Designing a nanobody against a heme iron utilization protein

The target was a heme iron utilization protein from Oceanospirillales.

Target sequence: MQAYKAIHGDQAQGLLEILSRWGPLTTIVFSGGSVFEFKGAFPEGSVAEGFYNFGHSGSGGFQGHLNLKLVQSITFQDKPHRGKQSYAFVFRDKGHECIFKIFLGRDENGVLIPKQVEDFKEMQEQAMVFETEQMEQSNAR

Starting nanobody, numbered sequentially rather than by an antibody scheme: QLQLVESGGGLVQAGGSMRLSCAASRNTDKDAVGWHRQAPGKQRELVAKIGVFFTYYADSVKGRFTISRDNTKNTVYLQMNSLKVEDTAVYYCAAYDSKEKKIYWGQGTQVTVSS

Predicted structure:
Amino acid sequence: MQAYKAIHGDQAQGLLEILSRWGPLTTIVFSGGSVFEFKGAFPEGSVAEGFYNFGHSGSGGFQGHLNLKLVQSITFQDKPHRGKQSYAFVFRDKGHECIFKIFLGRDENGVLIPKQVEDFKEMQEQAMVFETEQMEQSNAR
Amino acid sequence: QLQLVESGGGLVQAGGSMRLSCAASRNTDKDAVGWHRQAPGKQRELVAKIGVFFTYYADSVKGRFTISRDNTKNTVYLQMNSLKVEDTAVYYCAAYDSKEKKIYWGQGTQVTVSS
Repeated sequence: MQAYKAIHGDQAQGLLEILSRWGPLTTIVFSGGSVFEFKGAFPEGSVAEGFYNFGHSGSGGFQGHLNLKLVQSITFQDKPHRGKQSYAFVFRDKGHECIFKIFLGRDENGVLIPKQVEDFKEMQEQAMVFETEQMEQSNAR
Repeated sequence: QLQLVESGGGLVQAGGSMRLSCAASRNTDKDAVGWHRQAPGKQRELVAKIGVFFTYYADSVKGRFTISRDNTKNTVYLQMNSLKVEDTAVYYCAAYDSKEKKIYWGQGTQVTVSS
């Protein structure tokens, strides 16, 4: 299980709160072979009854209720898509199946936003610190 | 070379509270800093972690322990409430210097929870 970089699912609320301040993103939900996407800032939200309830006070008209009890992990997707580099947070259930994804956004010229990419990569590094064999290779004998 | 000094450990009754401090020799506000513990005969475990983007708590301490930092004092704290006998361990502060790709450890502070 140390072969992939992941945020623990109990951090989902905190992550979504951070992402609401990142500006343009693309949220993608897969349903029955269909794909639904929202382009815009991820909305602000709050927790009630084990759900992260978002979108009432946000911009862009995207609303929802994420069942936080079902989020096991959030993995970092870092791969090209149609010849362009792409990055996403992948929210996963207890079976490690995708619940939904939030892709990093692009500017008006279709180019990844440098600050988002920088923060994504730093977040990936910090999510794995003290959780991997590389920590045990330094001073942790 | 980053140096970390833990303080605040000692003996406490079950149900009590204690705050540990980890003083750093330089500013660590851009680094990940973690508290770990090791009980006799057990593997060292991460208890809590604070980074630029989020905090993390092990399931065994959620709701009882709070990690925080005071960047004006280069210090990270672990507030431990509702202490249990099973919290007894040596507690270590660790910091990850992302430029050097190195983890620096403090020397540890003993926490003993008596019933």

All structures and binding outcomes described here were computed, not measured.

The first variant, Gly51Ile + Tyr56Trp + Tyr96His, ranked far lower than the starting nanobody, which remained the working design. In CDR2, Gly51 had grazed the target's Gln126 and Tyr56 had rested against its His8. In CDR3, Tyr96 had hydrogen-bonded to target Glu125 and lain against both that residue and Val129. The variant could not be placed reliably on the target, so its contacts were unknown and no single substitution could be blamed.

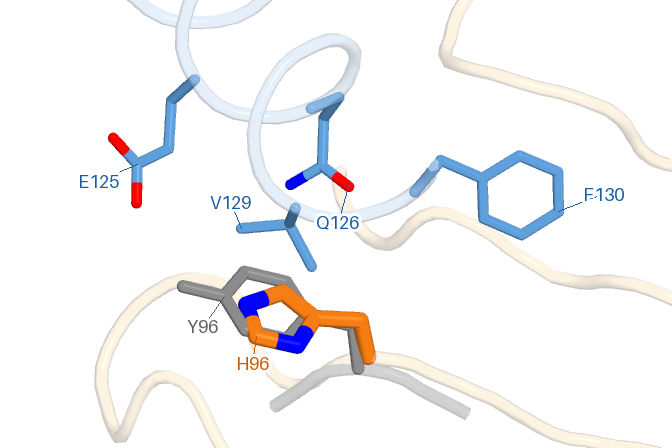
Tyr96His is shown with the old side chain in gray, the new one in orange, and target Glu125, Gln126, Val129 and Phe130 in blue. In every panel, a dashed line is a polar contact in that particular model; some don't hold up in repeat predictions, and the text doesn't count them.

With Lys101Gly, predicted binding was much weaker. Lys101, in CDR3, had formed a salt bridge with target Glu125, and the variant had no dependable binding position. Glycine removes the positive charge and makes the backbone more flexible, and either effect may have contributed.

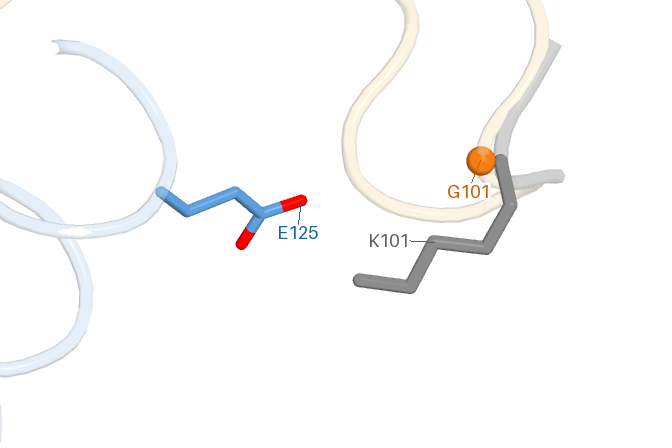
Lys101Gly is shown near target Glu125, with the variant laid onto the working design's pose.

Tyr96Arg came out behind in the prediction. Arginine made a salt bridge with target Glu125 but gave up the tyrosine's contact with target Val129. The nanobody shifted, losing hydrogen bonds to the target's Gln126 and Ala127 and a contact with its Phe130, while binder Tyr56 reached target Met128. Pairing opposite charges apparently did not make up for the fit of the aromatic ring.

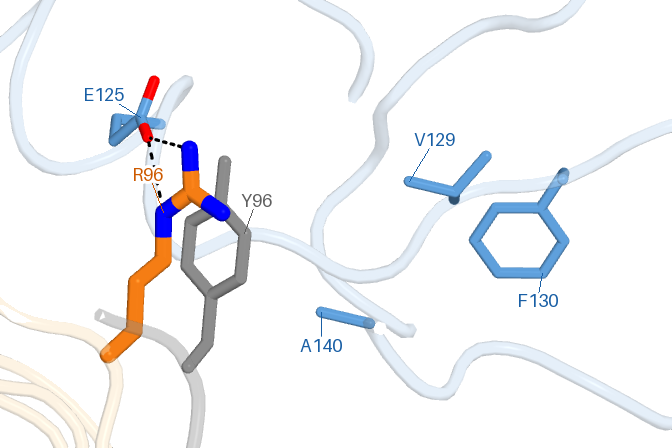
Tyr96Arg is shown with target Glu125, Val129, Phe130 and Ala140.

Gly34Val, in CDR1, also ranked lower. Glycine had only brushed the target's Phe130, whereas valine sat against the ring, but binder Lys49 lost its own contact with that ring. The added side chain may have displaced a useful interaction rather than filled an empty space.

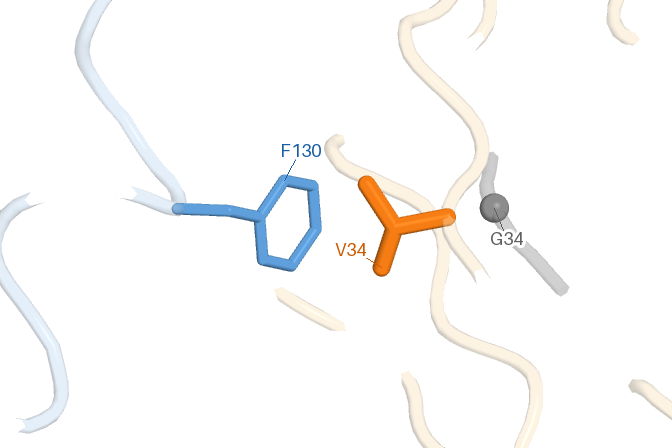
Gly34Val is shown beside target Phe130.

Ala32Val + Tyr56Asn came out ahead in the prediction and became the working design. In CDR1, alanine had touched only target Gln126, while the branched valine also reached Val129 and Phe130, nonpolar partners well suited to it. Asn56 kept little of the tyrosine's contact with target His8, and the backbone hydrogen bond from binder Lys30 to target Gln126 disappeared. The broader hydrophobic contact was a plausible source of the gain, although neither substitution was tested alone.

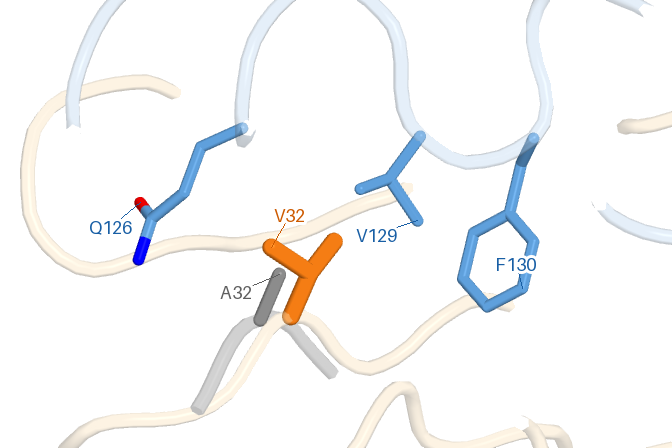
Ala32Val is shown with target Gln126, Val129 and Phe130.

Predicted binding was stronger with Phe53Tyr, which was carried forward. This CDR2 phenylalanine had lain against the target's Ile18, Glu122 and Met123. Tyrosine kept the latter two, exchanged Ile18 for Gln126, and added a hydrogen bond to Glu122. A ring bearing a hydroxyl seemed to suit this helical surface, where a nonpolar methionine adjoins an acidic residue.

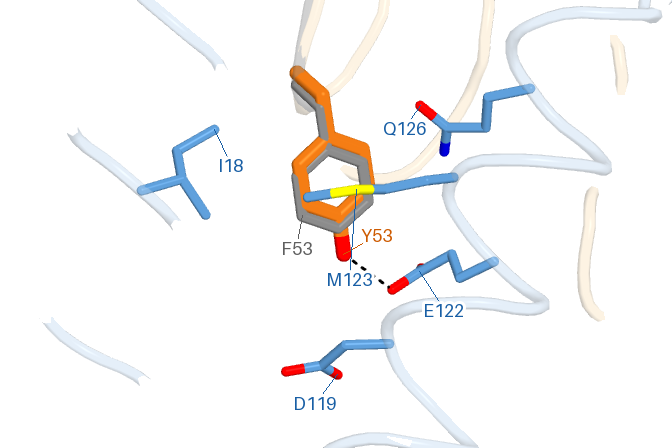
Phe53Tyr is shown with target Ile18, Asp119, Glu122, Met123 and Gln126.

Tyr53Trp + Phe54Glu + Tyr96Phe ranked lower than the new working design. Trp53 reached the target's nonpolar Ile7, Ile18, Met123 and Ala127 but lacked the hydrogen bond to Glu122. Phe54 had touched target Ile7, Gln11 and Met123, of which glutamate kept only Gln11. Phe96 still lay against target Glu125 and Val129 but had no hydroxyl to offer Glu125. The missing hydrogen bonds, or a charge placed beside a hydrophobic patch, could each have contributed.

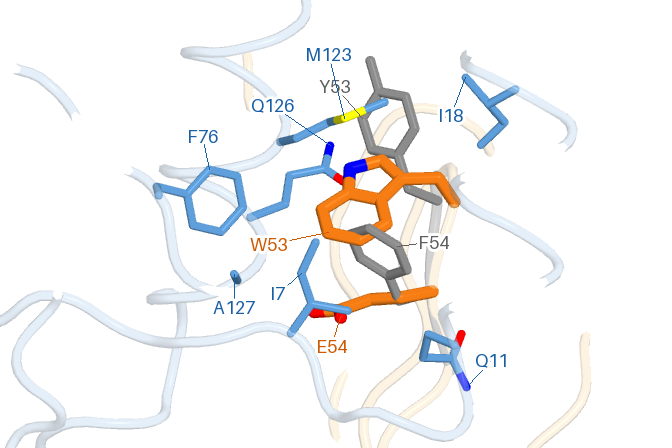
Tyr53Trp + Phe54Glu is shown with target residues including Ile7, Gln11, Ile18, Met123 and Ala127.

Val32Tyr fell behind in the prediction. Tyrosine hydrogen-bonded to the backbone of target Glu122 and touched Glu125, Gln126 and Val129, but lost the valine's contact with Phe130. The contacts of CDR2 changed too, as binder Val52 let go of target Gln126 and the backbones of Tyr53 and Phe54 bonded to it instead. The large ring may have disturbed its neighbors more than its own contacts were worth.

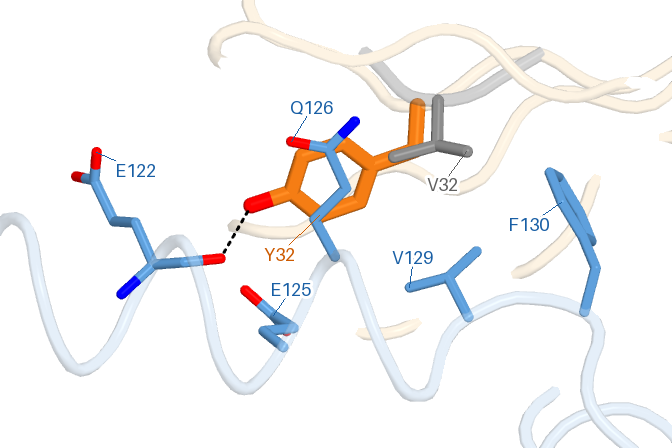
Val32Tyr is shown with target Glu122, Glu125, Gln126, Val129 and Phe130.

For Phe54His + Ala95Met + Lys101His, predicted binding was far weaker, and no trustworthy model of the complex emerged. The substitutions put a more polar ring where Phe54 had met target Ile7 and Met123, and enlarged a CDR3 residue that had skimmed target Phe130. They also replaced the lysine paired with target Glu125 by a mostly uncharged histidine. These effects could not be separated.

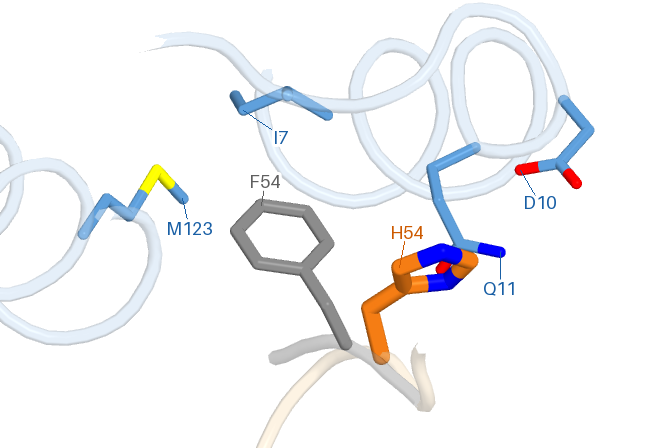
Phe54His is shown with target Ile7, Asp10, Gln11 and Met123, with the variant laid onto the working design's pose.

Lys101Asn ranked lower. The short, neutral asparagine lost the salt bridge to target Glu125 and found no lasting partner. The nanobody moved, so that its His36 and Leu46 left target Phe130 and its Val32 left Gln126. New contacts, including a salt bridge from binder Lys30 to target Glu122, evidently did not compensate. Together with Lys101Gly, this suggested that the lysine helped anchor the pose held at this stage.

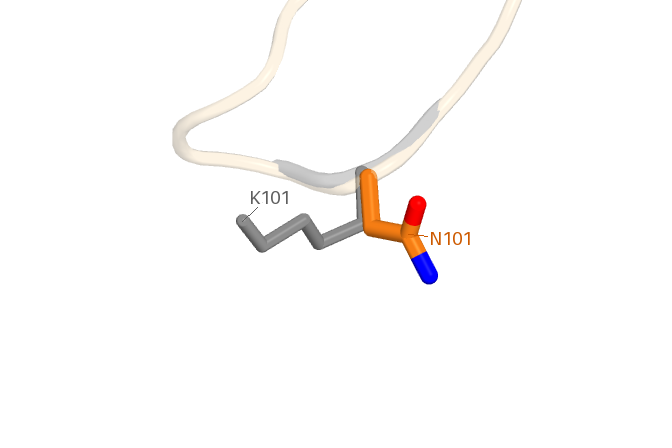
Lys101Asn is shown with the old binder laid onto the new pose and no target residue close enough to draw.

Ala94Met + Ala95Thr + Tyr96Arg came out far behind in the prediction. Ala94 had rested against target Phe130 and Ala95 had grazed it, but neither replacement held a contact. Arg96 again formed a salt bridge with target Glu125, and again the nanobody shifted. Its Lys101 paired with target Glu122, while its framework residues His36 and Leu46 lost Phe130. The new charge pairs seemed a poor trade for the lost nonpolar contacts.

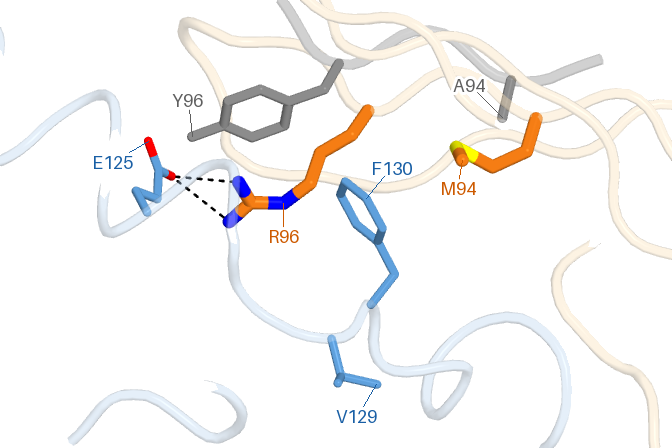
Ala94Met + Tyr96Arg is shown with target Glu125, Val129 and Phe130.

Lys30Ser + Val32Phe weakened predicted binding. Position 30, in CDR1, made only a glancing contact before and after. Phe32 spread across target Glu122, Glu125, Gln126 and Val129 but left Phe130, and hydrogen bonds were lost from binder Val52 to target Gln126 and from binder Tyr53 to target Glu122. The resemblance to Val32Tyr suggested that an aromatic ring was too bulky here, though the serine may have shared the cost.

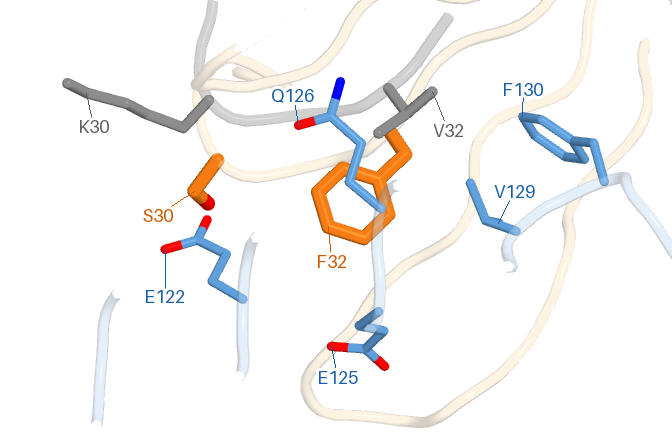
Lys30Ser + Val32Phe is shown with target Glu122, Glu125, Gln126, Val129 and Phe130.

Lys30Arg + Gly34Ile + Val52Thr ranked higher and became the working design. Where lysine had scarcely reached the target, Arg30 formed a salt bridge with its Glu122 and a backbone hydrogen bond with its Gln126, despite approaching the target's positively charged Lys115. Thr52 kept the valine's backbone hydrogen bond to Gln126 and added another through its hydroxyl, with little change in size. Ile34 made no persistent contact.

The pose also shifted. Binder Phe54 gained target Leu15 and Ile18, and binder Ser98 met target Glu125. Meanwhile, binder Val32 and His36 left target Phe130, and binder Lys49 lost its hydrogen bond to the backbone of target Ala127. The new polar bonds and the hydrophobic contacts of Phe54 plausibly outweighed these losses, but the credit belonged to the three substitutions as a set.

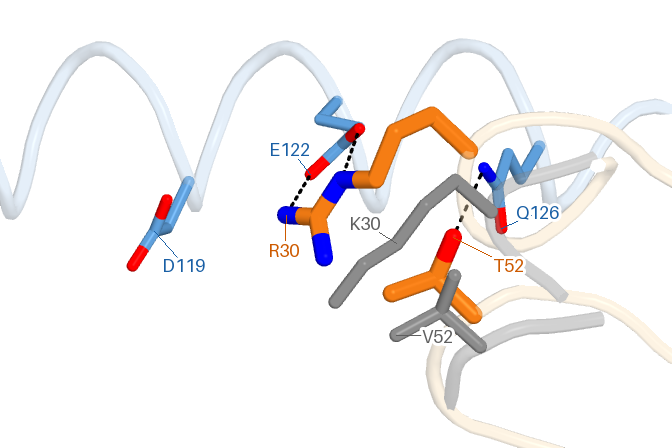
Lys30Arg + Val52Thr is shown with target Asp119, Glu122 and Gln126.

With Lys99Asp, in CDR3, predicted binding was weaker. Neither residue engaged the target consistently. Binder Ser98 lost target Glu125, but other contacts appeared, including a salt bridge from binder Lys101 to that glutamate. The contacts did not explain the result, although added negative charge might be unfavorable against this acidic helix.

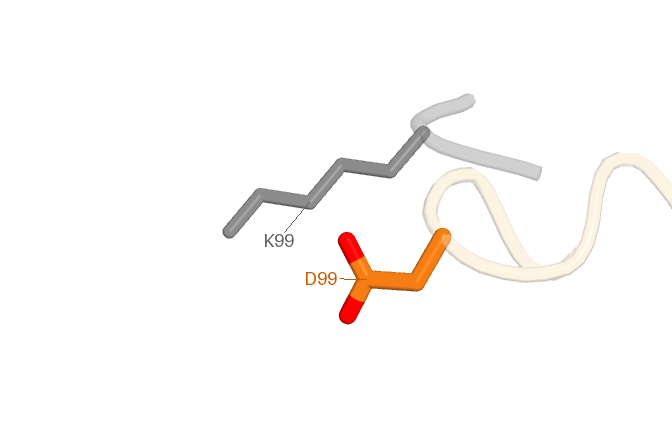
Lys99Asp is shown with no target residue near enough to draw.

Thr28Ile + Ser98Lys + Ile103Thr came out behind in the prediction. Positions 28 and 103 had no stable target contact in either design. The small Ser98 had fitted against target Glu125, whereas lysine merely skimmed Glu122 and Glu125 without forming a salt bridge. That loss may have mattered, but the cause was unclear, since binder Lys62 gained a salt bridge with target Asp10 and binder Arg30 was no longer close to target Lys115.

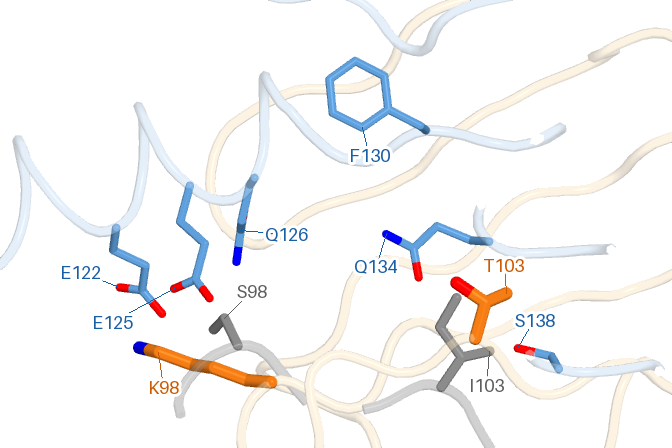
Ser98Lys + Ile103Thr is shown with target residues including Glu122, Glu125, Gln126 and Phe130.

Asp31Glu, in CDR1, ranked lower. Aspartate had lightly touched target Gln126, and the longer glutamate had no regular partner, while binder Lys101 regained its salt bridge with target Glu125. These small changes offered no clear reason for the drop.

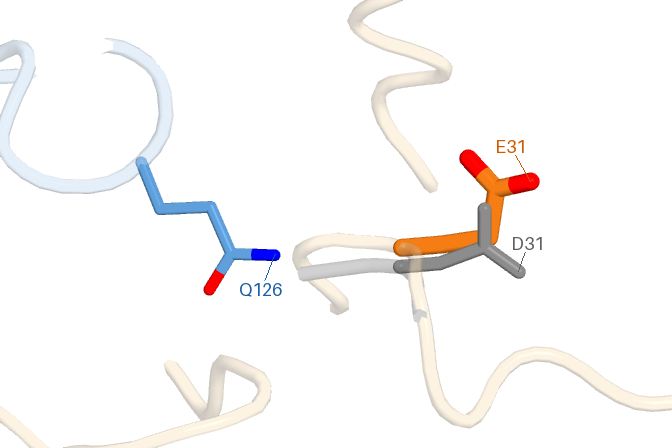
Asp31Glu is shown near target Gln126.

Tyr96Pro made predicted binding much weaker. Proline lost both the tyrosine's hydrogen bond and its ring contact with target Glu125, and binder Ser98 left that residue too. The nanobody settled into a different pose, with new contacts to target Asp119, Glu122 and Met128. Because proline restricts the backbone and lacks an amide hydrogen, it may also have distorted CDR3.

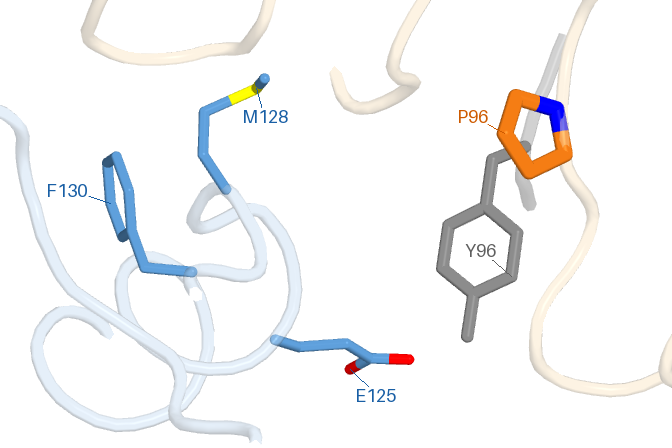
Tyr96Pro is shown with target Glu125, Met128 and Phe130.

Tyr96Ile fell behind in the prediction. Isoleucine held no contact with the target, and binder Ser98 again lost target Glu125. Hydrophobic bulk alone was apparently no substitute for the reach, flat ring and hydroxyl of tyrosine.

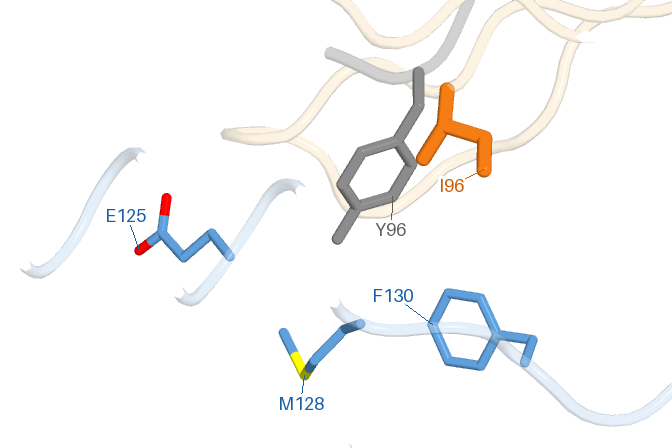
Tyr96Ile is shown with target Glu125, Met128 and Phe130.

The best design overall carried Lys30Arg + Ala32Val + Gly34Ile + Val52Thr + Phe53Tyr + Tyr56Asn. It ranked far higher than the starting nanobody, and its interface was predicted with confidence.

Final sequence: QLQLVESGGGLVQAGGSMRLSCAASRNTDRDVVIWHRQAPGKQRELVAKIGTYFTNYADSVKGRFTISRDNTKNTVYLQMNSLKVEDTAVYYCAAYDSKEKKIYWGQGTQVTVSS

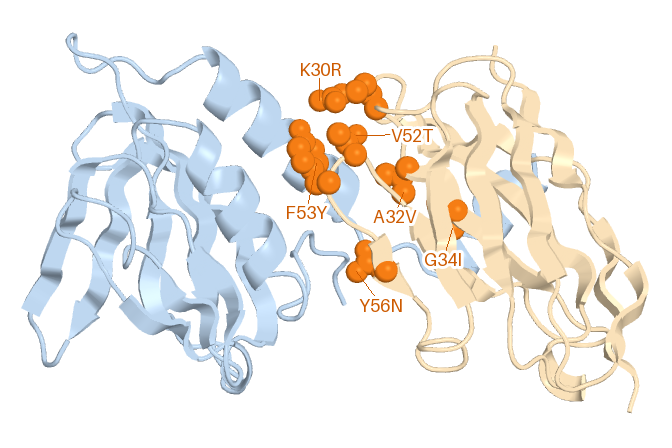
The whole final complex is shown with the target in pale blue, the binder in pale orange, and the side chains that differ from the start as orange spheres.

The predictions favored a binder that met the target helix bearing Glu122, Glu125 and Gln126 with well-placed polar groups. Binder Arg30 and Tyr53 engaged Glu122, Tyr96 and the small Ser98 met Glu125, and Thr52, Val32 and the Arg30 backbone held Gln126. Single substitutions gave the clearest support to tyrosine at positions 53 and 96, while the other retained substitutions arrived in groups. Alongside these, the hydrophobic ring of binder Phe54 covered target Ile7, Leu15 and Ile18, the backbone of binder Thr55 bonded to target Gln11, and binder Lys49 lay against target Phe130.

The predictions also favored keeping the binder's Asp31, Lys99 and Lys101, although none held a firm contact in the final complex. They disfavored an aromatic ring in place of the compact Val32, and every variant that replaced Tyr96 or made position 54 more polar. An extra salt bridge was not enough to offset the loss of a well-fitted aromatic side chain.